The target was a PDZ domain-containing protein from Actinomycetota, shown here as a stretch that may be only one domain of it: MIKVDAPPSLLEPLRLADSSDVAVGDAVLAIGSPFGLEGTLTSGIVSALHRQMTAPNDFTITDTIQTDAAINHGNSGGPLLDLRGRVIGVNAQIESDSGGSDGVGFAIPSNTVRSIARQLIERGEVRHAYLGITMVAVPGGVAVTKVQTGTPAERAGLRAATSSKTVHGQERPTGGDIITAFAGLRIDSAEALQSAVDARRPGDEVSITILRNGEQLTIDVTLAVRPARPS
The binder was a nanobody, numbered straight along its chain, and it started from this sequence: QVQLQESGGGLVQPGGSLRLSCAASGSIFPPATMGWYRQAPGKQREQVATITRGGSTNYADSVKGRFTISRDNAKNTVYLQMNSLKPEDTAVYYCNAESSLSPYNYEESWGQGTQVTVSS

Modelled complex:
Amino acid sequence: MIKVDAPPSLLEPLRLADSSDVAVGDAVLAIGSPFGLEGTLTSGIVSALHRQMTAPNDFTITDTIQTDAAINHGNSGGPLLDLRGRVIGVNAQIESDSGGSDGVGFAIPSNTVRSIARQLIERGEVRHAYLGITMVAVPGGVAVTKVQTGTPAERAGLRAATSSKTVHGQERPTGGDIITAFAGLRIDSAEALQSAVDARRPGDEVSITILRNGEQLTIDVTLAVRPARPS
Amino acid sequence: QVQLQESGGGLVQPGGSLRLSCAASGSIFPPATMGWYRQAPGKQREQVATITRGGSTNYADSVKGRFTISRDNAKNTVYLQMNSLKPEDTAVYYCNAESSLSPYNYEESWGQGTQVTVSS
């Protein structure tokens, strides 16, 4: 995010759309302006929503717009637009140790950009809520396989699996908690849990529904500010 | 969710070698950590070797110097070169991947396993 010193009359800002209205198949334009060069324009569609991408710091961003519009150095960091010229996302260049994937580009949704920009303007930093677990998707929820020390999950008394068994040729964790709901939202995948946590603020107290030894329980978790780096 | 497919298991004589492969699919980016675990009949599953996306490795003491883990991030594949195999290496070998959803929140995925049998 940058600050410019220009008269307001010379500035014509693009409007941020509500990215929750974006649908698969929507036509999009990706625009950028290479430094000192002509802008790069590409077109395509929204090919998927709520996709994960790995950030350069080896962590996965869990809520992105996937597009087949070409995203490259010329338009990375620029707007992803709908056909009305409204910003639905910010283009993110695909970078991976595997060399990336052909025909797949990503954008950070405009609702996410708005939230992050507000935090940076107001306090100079972004604060994330977190839980602190490793998990495996299972039928009906996510099984906790590790609880990290010093985390909201540990303080709430979440229990990691102690063993596993084979079910239909697949290993299933046993002896720990299976999370089935978080803050009233059904949890049926690791992505669903991560998205539910991302929607919260540090300090929020939320109810988590778990299955423990076959019994449904509700526990309270107080979320905390995510540390900058895992220890 | 990342899906894992192992290959390369089989029957081998003591002192022989095998190379296991595990291809990851269902994610565009390579997993943060991949690894190999094994489970012999009647025993608990144990870690054999792990490797991070950046190439840092960890080995169980029982396999150090005999097994080498490597990965090809372009192919989303992890390998286990097993040399100087012993009868006690007989087990089902499972591929594991740990994907970072965010700092401090990870998802594990497991393959279905490949049998390695070391006998005369």

None of what follows has been tested at the bench: the structures and the outcomes alike are computed predictions.

The site on the target had three parts: a strand running from I133 to A137, a helix with A190, E191, L193 and Q194, and a loop near the end of the chain, from R226 to S231, that carried two arginines. In the starting model, the nanobody met it mostly with CDR3. Binder L101 packed against the target's helix, Y104 sat among Y130, Q148 and the arginine loop, and Y106 and E108 paired through their backbones with the target strand. In the framework, binder R45 formed a salt bridge with target E171.

We began with S100E/N105T, both in CDR3. This design was predicted to boost binding by a large margin, and it became the incumbent. S100 had offered only a backbone hydrogen bond to target T60, whereas E100 formed a salt bridge with target R229. N105 had hydrogen-bonded to Q194 and to the backbone of G132 and I133, and T105 made only light contact there. The likeliest reason for the gain is the new pairing of opposite charges, though the two mutations were not separated.

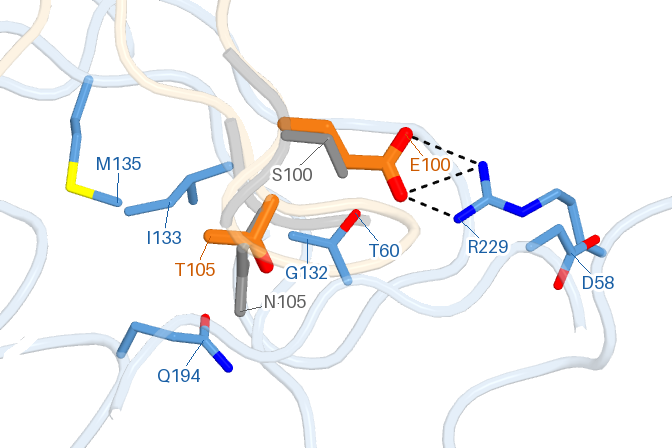
S100E and N105T in CDR3, with the old side chains in gray, the new ones in orange, and target residues including R229, I133 and Q194 in blue. Dashes in these pictures mark polar contacts in a single prediction; only those that persist from model to model count as bonds in the text.

Next came L101V/E107Y, again in CDR3. It scored far below the incumbent, which stayed in place. L101 had packed on A190 and Q194 of the target helix, and E107 had rested on A190 with its negative charge near that of E191. The model gave no trustworthy placement for either new side chain. Valine is smaller than leucine and may have filled the helix contact less well, but the pair cannot be untangled.

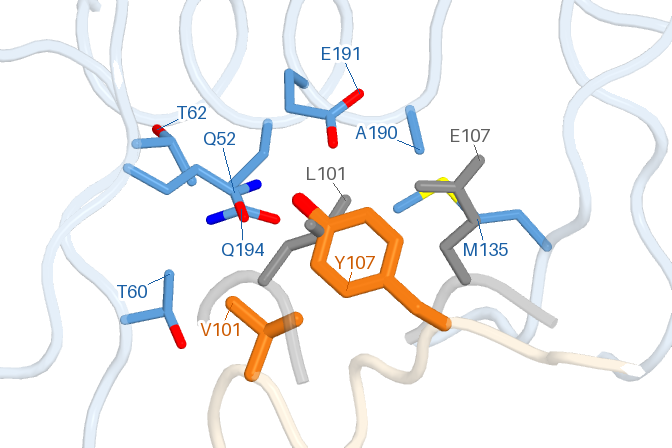
L101V and E107Y beside target helix residues A190, E191 and Q194.

P103E/Y106M was then built on the same incumbent. It was predicted to destabilize the complex severely, so it was dropped. P103 had packed on target R226, while Y106 had packed on T134 and paired through its backbone with I133 and M135. A glutamate near arginines might look attractive on charge alone, yet the new contacts could not be modelled reliably, so they do not explain the fall.

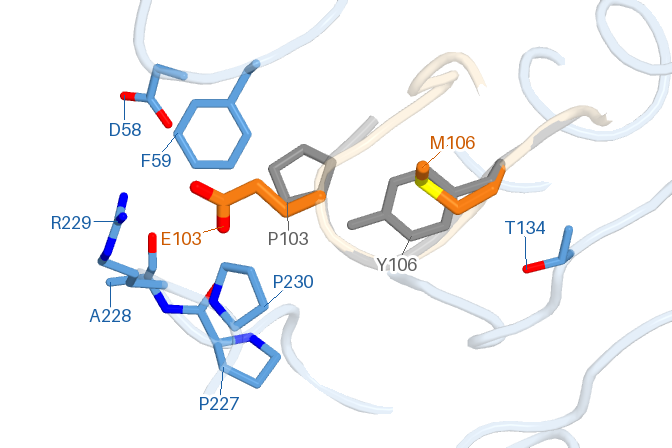
P103E and Y106M, with target residues T134, P227 and R229 among those drawn.

The fourth design, E100A/T105N, put asparagine back at 105 and placed alanine at 100. It underperformed the incumbent in silico, by a plain margin rather than a huge one, and was not kept. N105 regained its hydrogen bonds to Q194 and to the backbone of G132 and I133. A100 packed on target F59 but could not form the salt bridge to R229. The recovered hydrogen bonds apparently did not make up for that lost charge pair.

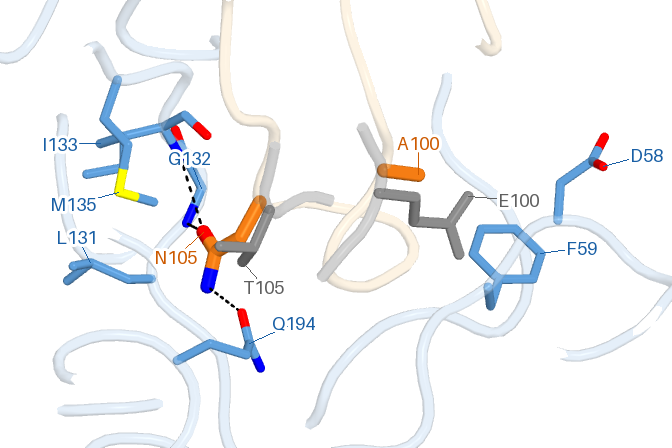
E100A and T105N, with target residues F59, G132, I133 and Q194 among those drawn.

S27D/Y104F paired a CDR1 mutation with one in CDR3. It was predicted to be very harmful, and the incumbent held. Position 27 had no steady contact with the target before or after. Y104 had packed on Y130, Q148 and P227, and its side chain had hydrogen-bonded to the backbone of A228. F104 kept much of the packing and its backbone pairing with I133, but lost the bond to A228. Phenylalanine lacks tyrosine's hydroxyl, which may be what mattered.

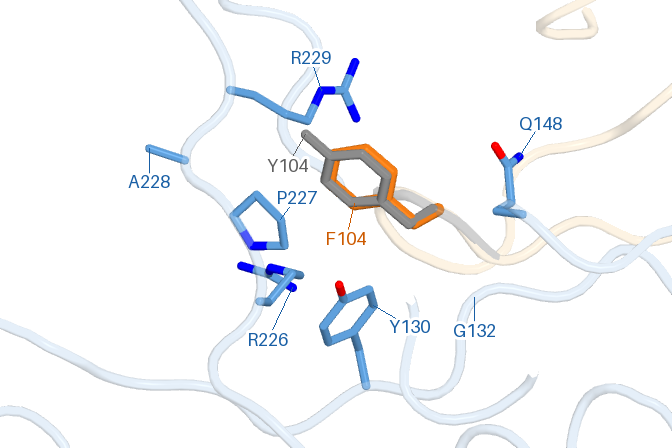
Y104F near target residues Y130, Q148, P227 and A228.

With S102A/Y104L, both mutations were in CDR3. The design scored far below the incumbent and went no further. S102 had hydrogen-bonded to target Q194, and A102 packed on R226 instead. L104 still packed on Y130, Q148 and P227, but the bond to the backbone of A228 was gone. Both replacements removed a hydroxyl, so lost polar contacts are a reasonable suspicion, with no way to divide the blame.

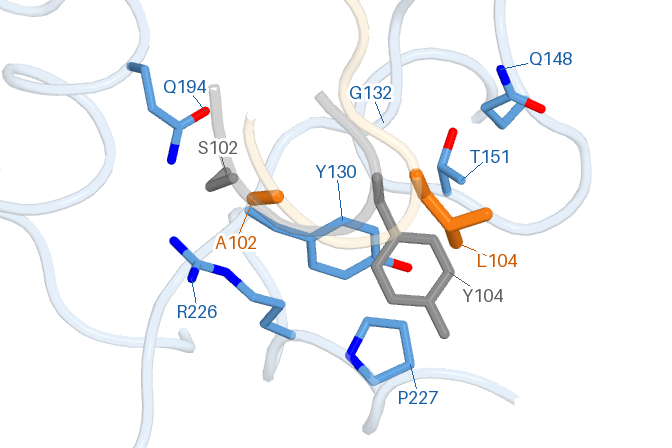
S102A and Y104L, with target residues Y130, Q148, Q194 and P227 among those drawn.

S102Y/Y104F revisited the same two positions. It too was predicted to diminish binding greatly, and it was set aside. The incumbent's S102 had bonded to Q194, and its Y104 had held the pocket around Y130 and P227. Neither replacement could be placed with confidence. Tyrosine is much bulkier than serine and may not have fitted at 102, while F104 again lacked the hydroxyl.

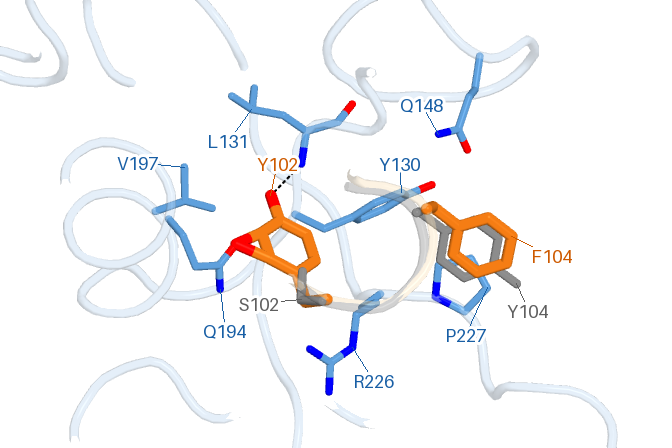
S102Y and Y104F, with target residues Y130, Q148, Q194 and P227 among those drawn.

Then came L101K/Y106W, also in CDR3. It was predicted to weaken the complex heavily, leaving the incumbent unchanged. L101 had given the target helix a greasy surface at A190 and Q194, and Y106 had packed on T134. The model settled on no clear contacts for lysine or tryptophan. Lysine's charge suits a nonpolar contact poorly, which may have contributed.

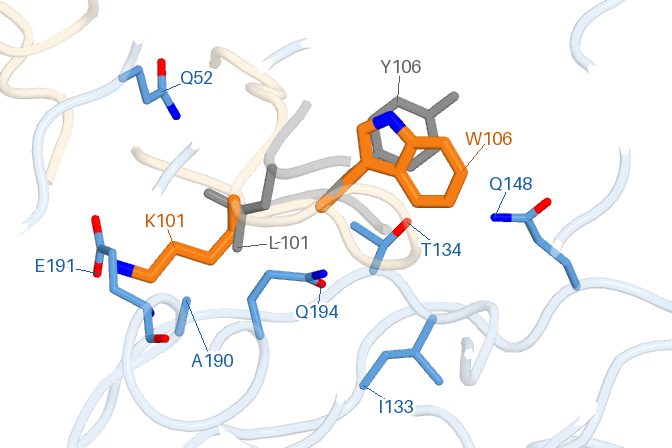
L101K and Y106W laid onto the earlier design's pose, near target residues I133, T134, A190 and Q194.

F29I/Y104I combined a CDR1 position with the CDR3 tyrosine. It underperformed the incumbent in silico by a wide margin and was not carried forward. F29 had packed on target T54, and I29 moved to T60. I104 still touched Y130 and P227, but its contacts with Q148, its bond to A228 and its backbone pairing with I133 were all missing. Isoleucine has neither the ring nor the hydroxyl of tyrosine, a plausible cause.

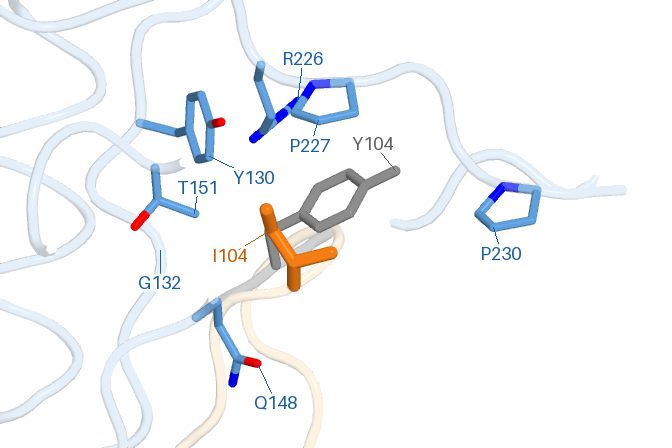
Y104I near target residues Y130, Q148 and P227.

In Y104S/Y106F, two CDR3 tyrosines changed together. The design was predicted to be strongly harmful, and the incumbent remained. Y104 had filled the space by Y130 and P227, and Y106 had run alongside I133 and M135 while packing on T134. Neither new side chain had a dependable position. Serine is far smaller than tyrosine and could not supply the same packing at 104; what F106 did by itself is unknown.

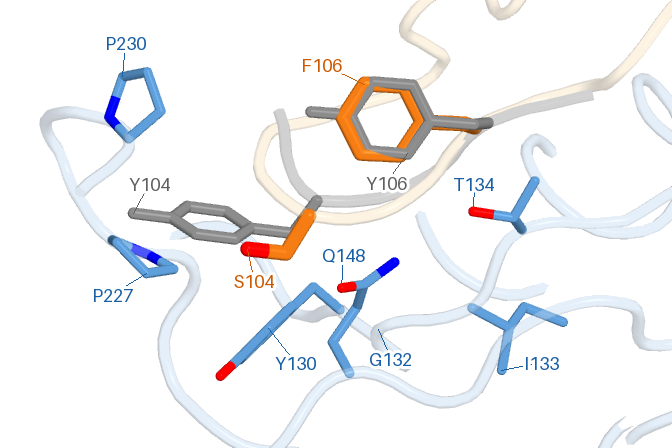
Y104S and Y106F, with target residues Y130, I133, T134 and P227 among those drawn.

I28N/S99N placed one asparagine in CDR1 and another in CDR3. This design outperformed the incumbent in silico by a plain margin and replaced it. I28 had packed on target F106, a contact that N28 did not keep. Neither S99 nor N99 touched the target steadily. Around them, binder E98 gained packing on T134 and K146, while F29 and E108 each lost a contact. These shifts do not account for the improvement.

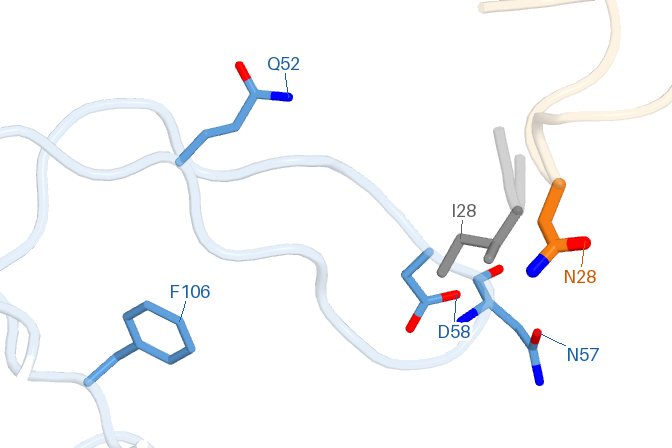
I28N near target residues N57, D58 and F106.

On that new incumbent came L101N/E108F. It was predicted to destabilize the complex badly and was discarded. L101 had packed on A190 and Q194. E108 had hydrogen-bonded to target T145 with its side chain and paired through its backbone with M135. The replacements could not be placed reliably. Phenylalanine cannot make the side-chain hydrogen bond that glutamate made to T145, a possible part of the loss.

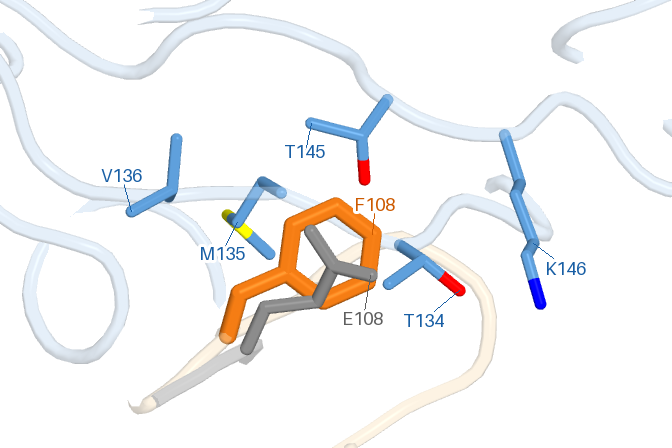
E108F laid onto the earlier design's pose, near target residues T134, M135 and T145.

L101H/T105L changed two CDR3 positions that face the target helix. It scored above the incumbent by a plain margin and took its place. H101 kept the contacts with A190 and Q194 and added E191. T105 had met only Q194, through packing and a hydrogen bond, while L105 packed on I133, M135, L193 and Q194. Leucine's larger nonpolar side chain suits those greasy neighbors, which may explain some of the gain, though histidine's share is unresolved.

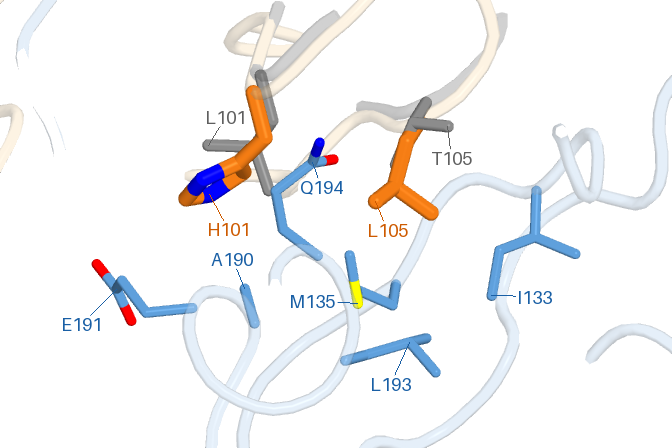
L101H and T105L, with target residues I133, M135, E191 and L193 among those drawn.

R53I/H101L joined a CDR2 mutation to a return to leucine at 101. It was predicted to diminish binding sharply, and the incumbent stood. R53 had sat near target R229, like charge facing like charge, and I53 made no steady contact. L101 kept A190 and Q194 but lost E191. Relieving a repulsion might have been expected to help, so the local contacts leave the size of this drop unexplained.

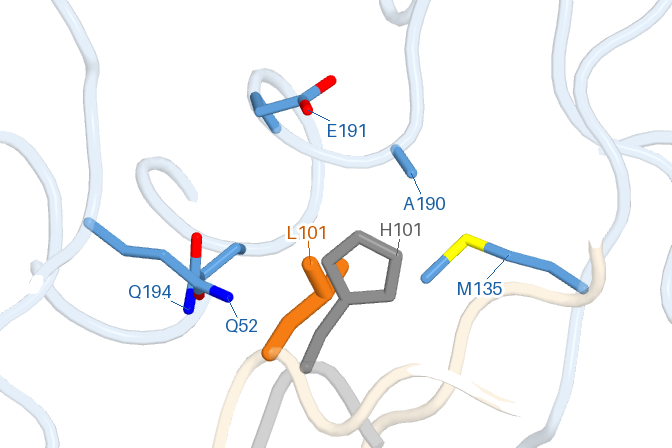
H101L near target helix residues A190, E191 and Q194.

The best design overall was therefore the one that gained L101H/T105L. It differed from the start by I28N, S99N, S100E, L101H and N105L, and was predicted to bind far better: QVQLQESGGGLVQPGGSLRLSCAASGSNFPPATMGWYRQAPGKQREQVATITRGGSTNYADSVKGRFTISRDNAKNTVYLQMNSLKPEDTAVYYCNAENEHSPYLYEESWGQGTQVTVSS

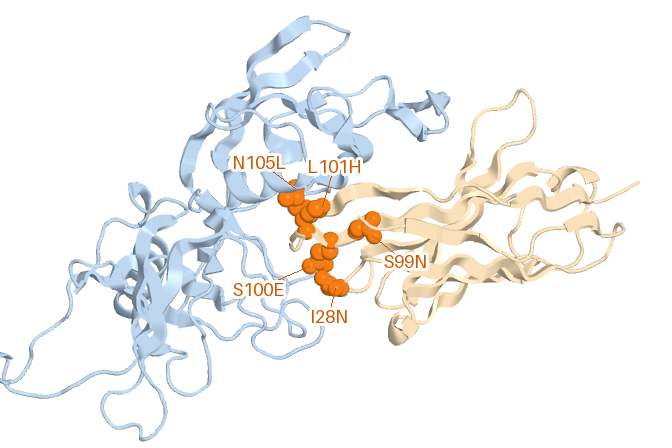
The whole final complex, with the target in pale blue, the nanobody in pale orange, and the side chains that differ from the start shown as orange spheres.

So what does this target want from a binder? The predictions favor a CDR3 that lies along the strand from I133 to V136 and reaches both the helix and the arginine loop. Position 104 gave the most consistent message: phenylalanine, leucine, isoleucine and serine all fell far behind tyrosine. Each came with a partner mutation, but together they favor a side chain with both a ring and a hydroxyl. At 100, a negative charge facing R229 looked best, since serine and alanine both ranked lower, although 105 changed each time too.

Position 105 seems to want a nonpolar side chain of leucine's size, with the caveat that L105 arrived together with H101. At 101, histidine was in the best design, while valine, lysine, asparagine and a return to leucine all sat in poor ones. Lysine's failure suggests that positive charge alone is not the answer there. Y106 and E108 are best left alone on this evidence, as is S102, though none was tested singly. The binder's R45, paired with target E171, was never varied.

What to avoid, then, is trimming Y104, giving up the negative charge at 100, or assuming that a tidy charge argument will hold: P103E and R53I both looked reasonable on charge, and both belonged to designs that fell far.